Side-chain swaps in a minibinder against a MarR family regulator

The target is a bacterial DNA-binding transcriptional regulator of the MarR family.

Target sequence: MHEAVARRAGLSGTDHKYLGFLIEKGQMTAGELSTLTGLTTGAVTGLIDRFEKKNLVKRRFAQDDRRKVIIEPNTEIILSLLVPLYEEFRSKSEELMASFSNEEIKVIETYFSKAIDIMTETTHKLNGKQS

Starting binder sequence: SLEEKKVRIARALVKYYLAARENGFSIKGVVTILAIFFDLRLVVPILREVLEENGVDEDEEERIVKDFKRKFYYYRYQFEYDLAENRGERQ

Co-folded model of the target and the binder:
Amino acid sequence: MHEAVARRAGLSGTDHKYLGFLIEKGQMTAGELSTLTGLTTGAVTGLIDRFEKKNLVKRRFAQDDRRKVIIEPNTEIILSLLVPLYEEFRSKSEELMASFSNEEIKVIETYFSKAIDIMTETTHKLNGKQS
Amino acid sequence: SLEEKKVRIARALVKYYLAARENGFSIKGVVTILAIFFDLRLVVPILREVLEENGVDEDEEERIVKDFKRKFYYYRYQFEYDLAENRGERQ
């Protein structure tokens, strides 16, 4: 058990947040990352250098502008930081699913079906759309 | 069976995700639940099946699946990090 290593892999809380942005977007320019984070260009460069050294991201140049640096996450490597906690949740999730009877699962299905109907009907009325 | 129960619940959540997406509602909660309680290898085939039932063409299906995968991984990563932070990082 190496909780600090397993959770962070030498990353700060803000590093985790920035890696999350990259995963969500798929790729970002250094400029976009600077704008999103509020970090200076120099700070973004340092951040990217640290991530690249850990093989969490890679740099490439934009096809249309060699001065525009694009940052791509190595998503599988970043997600590997989840392994210890994921195993625990997976086991508990299976226990949870097994605990429901078929009748209880029907209630869950009905709840979501009705929630979808309410959502759709409400949206149509607010936007003037008709079914 | 356990697998059948997982599929039924995941399908209900996938249908909710698609409705929320289409109607401009937040998808954070439902994708977080899918990401922390289900395997992507279970969820993606269900997502494709529901999209095809709804008449979504192949190109749009691939766009939706690709976007879903990114959000799935994003919310799983955020949740796991938040858990780790709460366990050992309080000042």

All structures and binding outcomes here are computed predictions, not experimental measurements.

Design 1. The starting binder, our first parent sequence, receives F79L and E85F. F79, in helix 4, rests against target F89, while loop residue E85 has no stable partner. Here the swaps keep predicted binding about steady, and neither is kept. L79 loses its contact and F85 reaches target H16, so loss and gain may cancel.

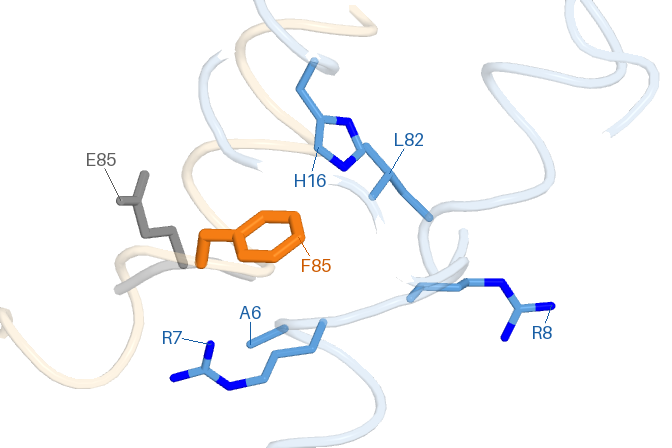
Binder swap E85F, with the old side chain gray, the new one orange, and target residues including H16 and L82 blue. These views use one predicted model apiece and draw its polar contacts as dashes; a bond that most other predictions lack is treated as absent in the text.

Design 2. The swaps are N23Q, E80D and E89D. In helix 1, N23 touches target M119 and hydrogen-bonds to T123. E80, in helix 4, meets target L82, and E89 has no regular contact. The model says the interface stays about as strong, so the parent sequence stands. Q23 hydrogen-bonds to target T120 and T123, D80 touches target L82 and Y86, and D89 grazes target M1. Each swap preserves side-chain chemistry, which probably explains the tie.

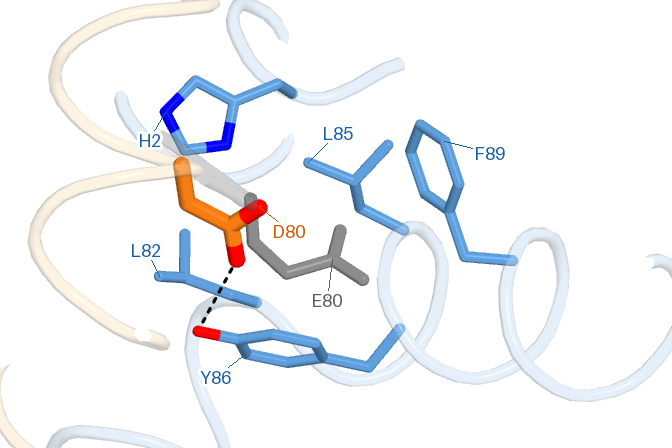
Binder swap E80D beside target L82, L85 and Y86.

Design 3. Y77F and F79M both alter helix 4. Y77 lies among target H16, G20, I23, I78, L79 and L82, and F79 against target F89. Set against the parent sequence, this variant is indistinguishable in predicted binding and is not kept. F77 occupies much the same site and M79 still meets target F89, suggesting that the tyrosine hydroxyl is dispensable.

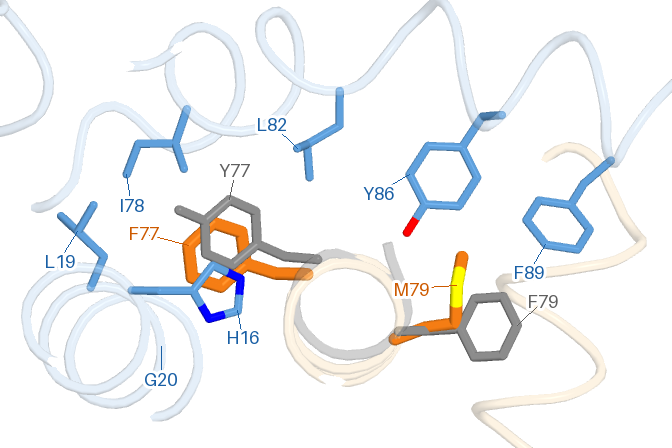
Binder swaps Y77F and F79M with target H16, I78, L82 and F89.

Design 4. Y73N and E80M also fall in helix 4, where Y73 touches target T75 and L79, and E80 touches target L82. Here the swaps raise predicted binding, and this design becomes the parent sequence. N73 keeps the same partners, while M80 spreads across target L79, L82, V83 and Y86. A flexible nonpolar chain plausibly suits this greasy patch better than a carboxylate, which is costly to strip of water, although the swaps cannot be credited separately.

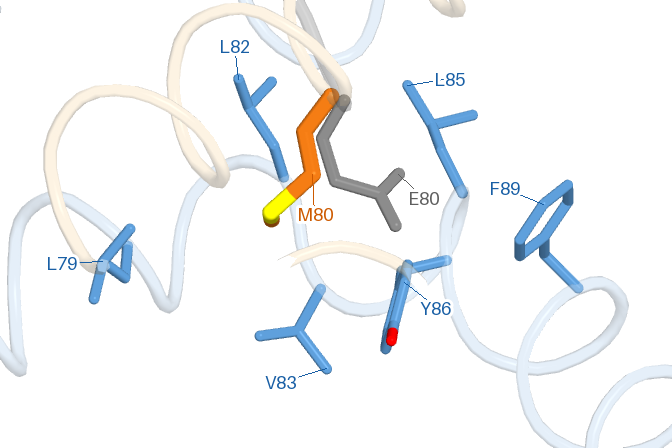
Binder swap E80M among target L79, L82, V83 and Y86.

Design 5. Consider I36V with E58P. I36, in helix 2, contacts target F89 and hydrogen-bonds through its backbone to target Y86. E58 has no lasting target contact. The model says the swaps leave interface strength essentially intact, and the parent sequence stays. V36 loses the hydrogen bond but still meets target F89, and P58 gains no partner. Position 36 apparently does not need all of isoleucine's bulk.

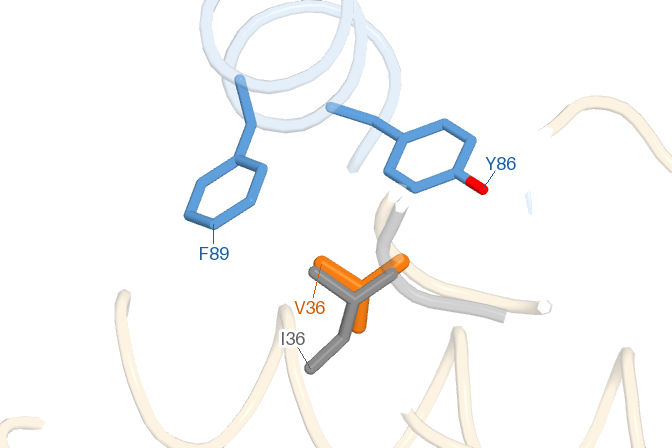
Binder swap I36V near target Y86 and F89.

Design 6. The swaps are R8P, A35V and Q91E. Binder R8, in helix 1, touches target I105 and forms a salt bridge with E109. A35 brushes target Y86, and terminal Q91 meets target H2. Against the parent sequence, predicted binding is far inferior, and the design is dropped. P8 retains only target I105, the V35 backbone bonds to target Y86, and E91 loses contact. Proline is the likeliest culprit, since it removes the salt bridge and lacks the backbone NH that a helix uses.

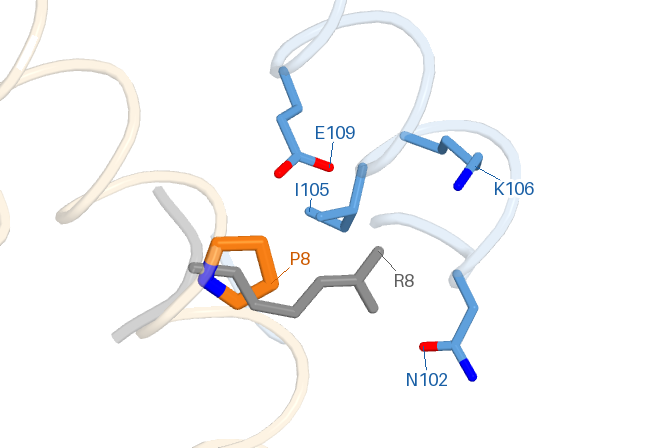
Binder swap R8P facing target I105 and E109.

Design 7. Y16F is paired with A84F. Y16, in helix 1, covers target F112, A115, I116 and M119, while A84, in helix 4, just reaches target E3 and L85. Here the swaps lower predicted binding and are discarded. F16 keeps the same neighbours and F84 leans on target L85, so these contacts do not explain the decline.

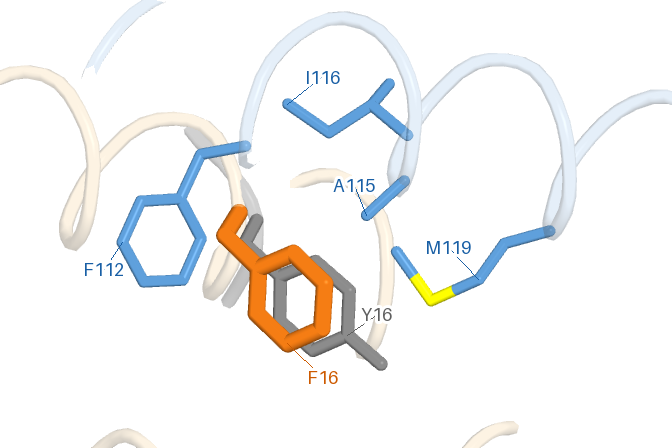
Binder swap Y16F against target F112, A115, I116 and M119.

Design 8. This design combines F25Y, N73Y and G88P. Loop residue F25 touches target M119, N73 meets target T75 and L79, and G88, in helix 5, skims target H2 and E3. The model says the interface weakens, so the parent sequence stands. Y25 adds hydrogen bonds to target T123 and the M119 backbone, Y73 keeps the same partners, and P88 loses contact. Helix strain from proline, or the return of tyrosine at 73, may outweigh the new bonds.

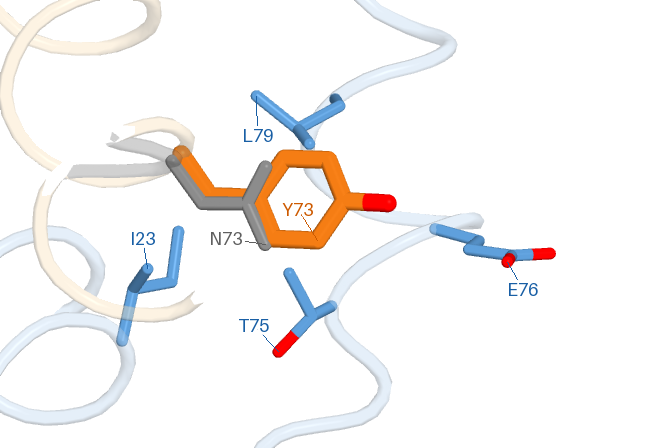
Binder swap N73Y beside target T75 and L79.

Design 9. The swaps are K5L, R70E and Y77K. K5, in helix 1, touches target M97 and I105 and bonds to the F100 backbone. R70, in helix 4, bonds to the target's E24 backbone, and Y77 fills the site around target H16, I23 and L82. Compared with the parent sequence, this variant is far inferior in predicted binding and is rejected. The binder shifts position: L5 keeps only target I105, E70 loses contact, and K77 merely grazes target L79. Lysine probably suits the largely nonpolar site poorly, and target E24 may repel E70.

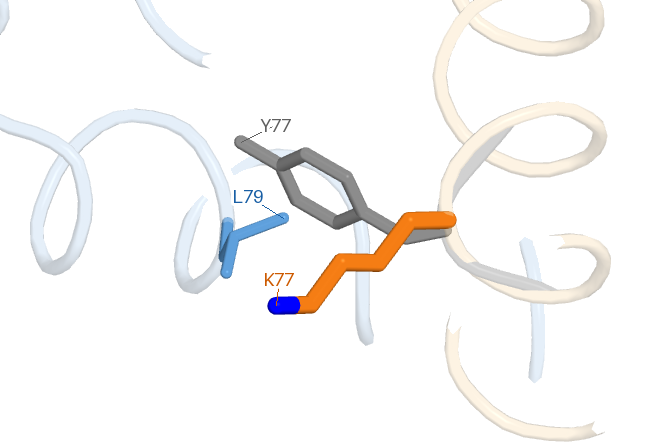
Binder swap Y77K near target L79, with the old binder overlaid on the new pose.

Design 10. Take N23L, I36A and R76K together. N23 hydrogen-bonds to target T123, I36 engages target Y86 and F89, and R76, in helix 4, bonds to target Y86. Here the swaps raise predicted binding, and all three enter the parent sequence. A36 and K76 preserve their predecessors' contacts, while L23 lies across target M119, T120 and T123. Leucine may gain by covering the methionine and the threonine methyl groups, though its contribution is not isolated.

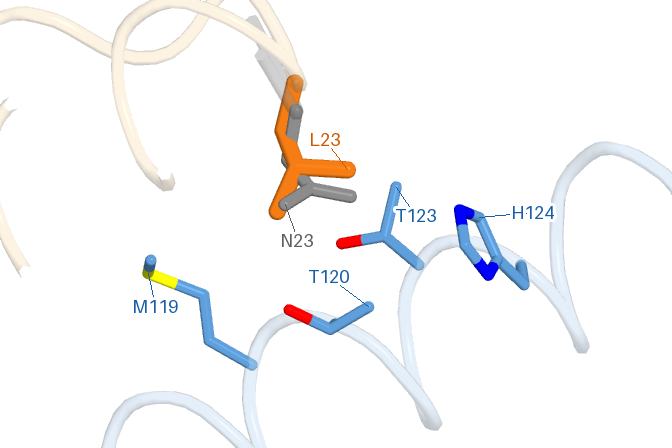
Binder swap N23L against target M119, T120 and T123.

Design 11. The swaps are K15M, M80F and A84H. K15, in helix 1, brushes target I116, M80 spans target L79, L82, V83 and Y86, and A84 meets target L85. The model says the swaps weaken the interface, and none is kept. M15 and H84 make only glancing contacts, while F80 trades target L79 and V83 for L85 and F89. A rigid ring may fit less well than methionine, or position 84 may lack room.

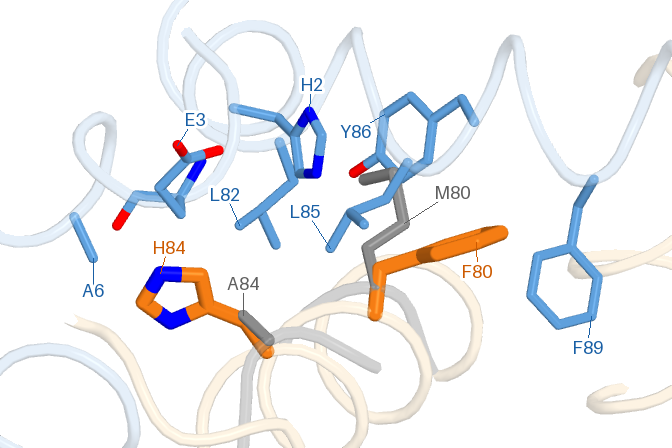
Binder swaps M80F and A84H with target L82, L85, Y86 and F89.

Design 12. L23N and M80Q replace the leucine on target M119, T120 and T123 and the methionine on target L79, L82, V83 and Y86. Set against the parent sequence, the variant is inferior in predicted binding and is dropped. N23 keeps only target T123, and Q80 only target L82 and Y86. These amides resemble the old residues in size, so lost hydrophobic contact at either site is the likely cause.

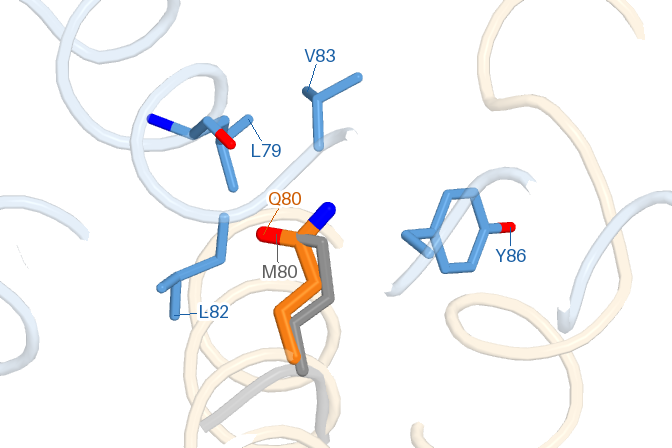
Binder swap M80Q near target L79, L82, V83 and Y86.

Design 13. Now come K6H, K15N and F25Y. K6, in helix 1, forms a salt bridge with target E94, K15 skims target I116, and F25 touches target M119. Here predicted binding holds about steady, and the parent sequence is unchanged. H6 meets target M97 instead, N15 stays marginal, and Y25 adds a hydrogen bond to target T123. Tyrosine seems tolerated at 25, which points to N73Y or G88P for the decline in design 8.

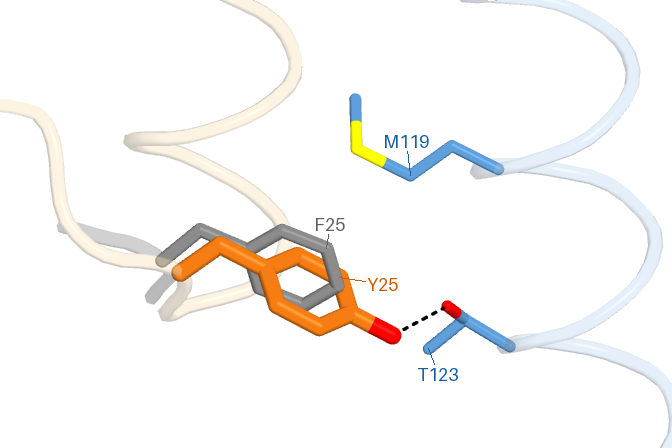
Binder swap F25Y beside target M119 and T123.

Design 14. The swaps are L83V, A84G and R87M. In helix 4, L83 contacts target Y86 and F89, and A84 target L85. R87, in helix 5, has no stable partner. The model says the interface weakens, so the design is set aside. All three new residues touch the target only lightly. Shorter side chains at 83 and 84 probably loosen the fit, and both valine and glycine favor helices less than the residues they replace.

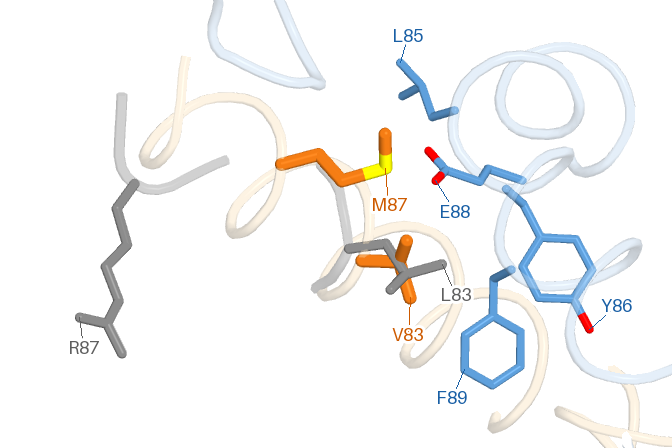
Binder swaps L83V and R87M with target L85, Y86, E88 and F89.

Design 15. L23N is combined with D57S and K76R. L23 covers target M119, T120 and T123, loop residue D57 has no regular contact, and K76 bonds to target Y86. Predicted binding proves inferior to that of the parent sequence, which stays. N23 again retains only target T123, while S57 gains no partner and R76 keeps the hydrogen bond. As in design 12, the result suggests that leucine matters at 23.

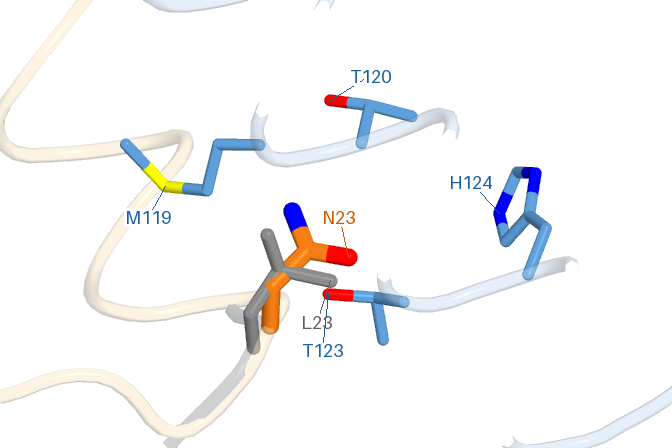
Binder swap L23N near target M119, T120 and T123.

Design 16. The swaps are I9Q, K15V and R70H. I9, in helix 1, nestles among target M97, I105 and I108. K15 brushes target I116, and R70 bonds to the target's E24 backbone. Here predicted binding falls sharply, and the swaps are discarded. Q9 loses target I108, V15 settles on target I116, and H70 touches target E24 and G26 without the hydrogen bond. A polar amide in a hydrophobic cluster, the missing bond, or both could be responsible.

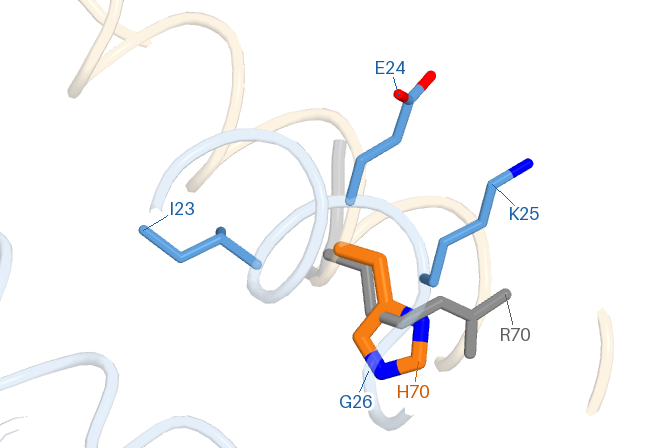
Binder swap R70H beside target E24, K25 and G26.

Design 17. F25W and Y77F change the ring on target M119 and the ring between target H16, I23 and L82. The model says the interface remains about as strong, and the parent sequence is retained. W25 keeps target M119 and bonds to T123, while F77 keeps the old neighbours and adds target L11 and L19. Both positions appear to accept related aromatics, and extra contacts need not bring a gain.

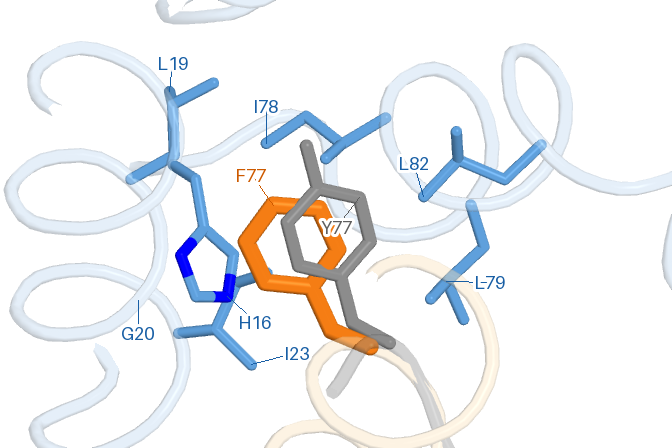
Binder swap Y77F among target H16, L19, I23, I78 and L82.

Design 18. The swaps are R8E, F25Q and L83M. Binder R8 pairs with target E109, F25 touches target M119, and L83 meets target Y86 and F89. Against the parent sequence, the variant is inferior in predicted binding and is not kept. E8 loses the salt bridge, Q25 makes only faint contact, and M83 loses target F89. Repulsion between E8 and target E109 plausibly adds to the cost of reduced nonpolar contact.

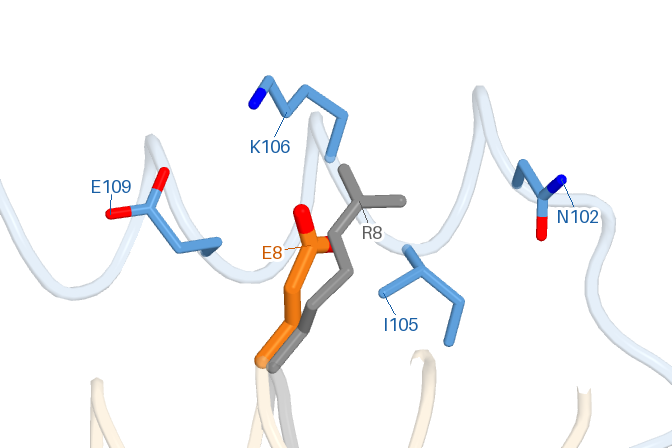
Binder swap R8E facing target I105 and E109.

The best overall is design 10, which carries N23L, I36A, Y73N, R76K and E80M. Its predicted binding is far better than the starting binder's, and its interface is modelled with confidence.

Final binder sequence: SLEEKKVRIARALVKYYLAARELGFSIKGVVTILAAFFDLRLVVPILREVLEENGVDEDEEERIVKDFKRKFNYYKYQFMYDLAENRGERQ

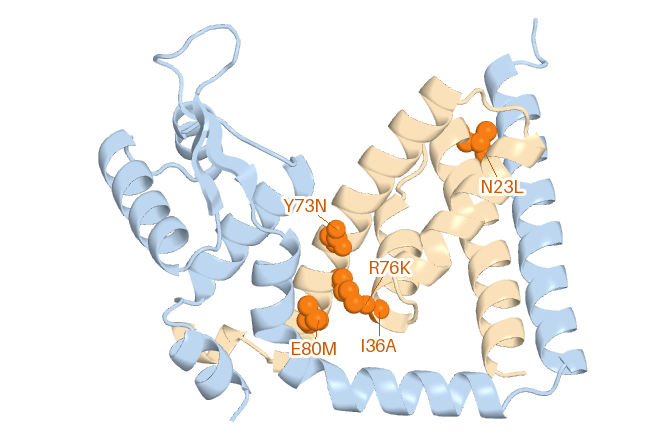
The final complex, with the target pale blue, the binder pale orange, and side chains that differ from the start as orange spheres.

The predictions favor a binder that covers the target's nonpolar surfaces with helices 1 and 4, although each preference is inferred from swaps made in groups. On helix 1, they favor isoleucine at 9 against target M97, I105 and I108, leucine at 23 against target M119, T120 and T123, and arginine at 8 opposite target E109. Binder L13 and Y16 fill out this face, and the nearby loop accepts several aromatics at 25.

On helix 4, they favor tyrosine or phenylalanine at 77, flexible methionine at 80, leucine at 83 and alanine at 84, which together cover the target around H16, I23 and I78 to F89. Arginine at 70 supplies a hydrogen bond to the target backbone, asparagine serves at 73, and lysine at 76 bonds to target Y86. In helix 2, alanine suffices at 36.

The changes to avoid, by these predictions, are proline within helix 1, acidic residues at 8 or 70, polar or charged replacements at 9, 23, 77 or 80, and either a ring or glycine at 84.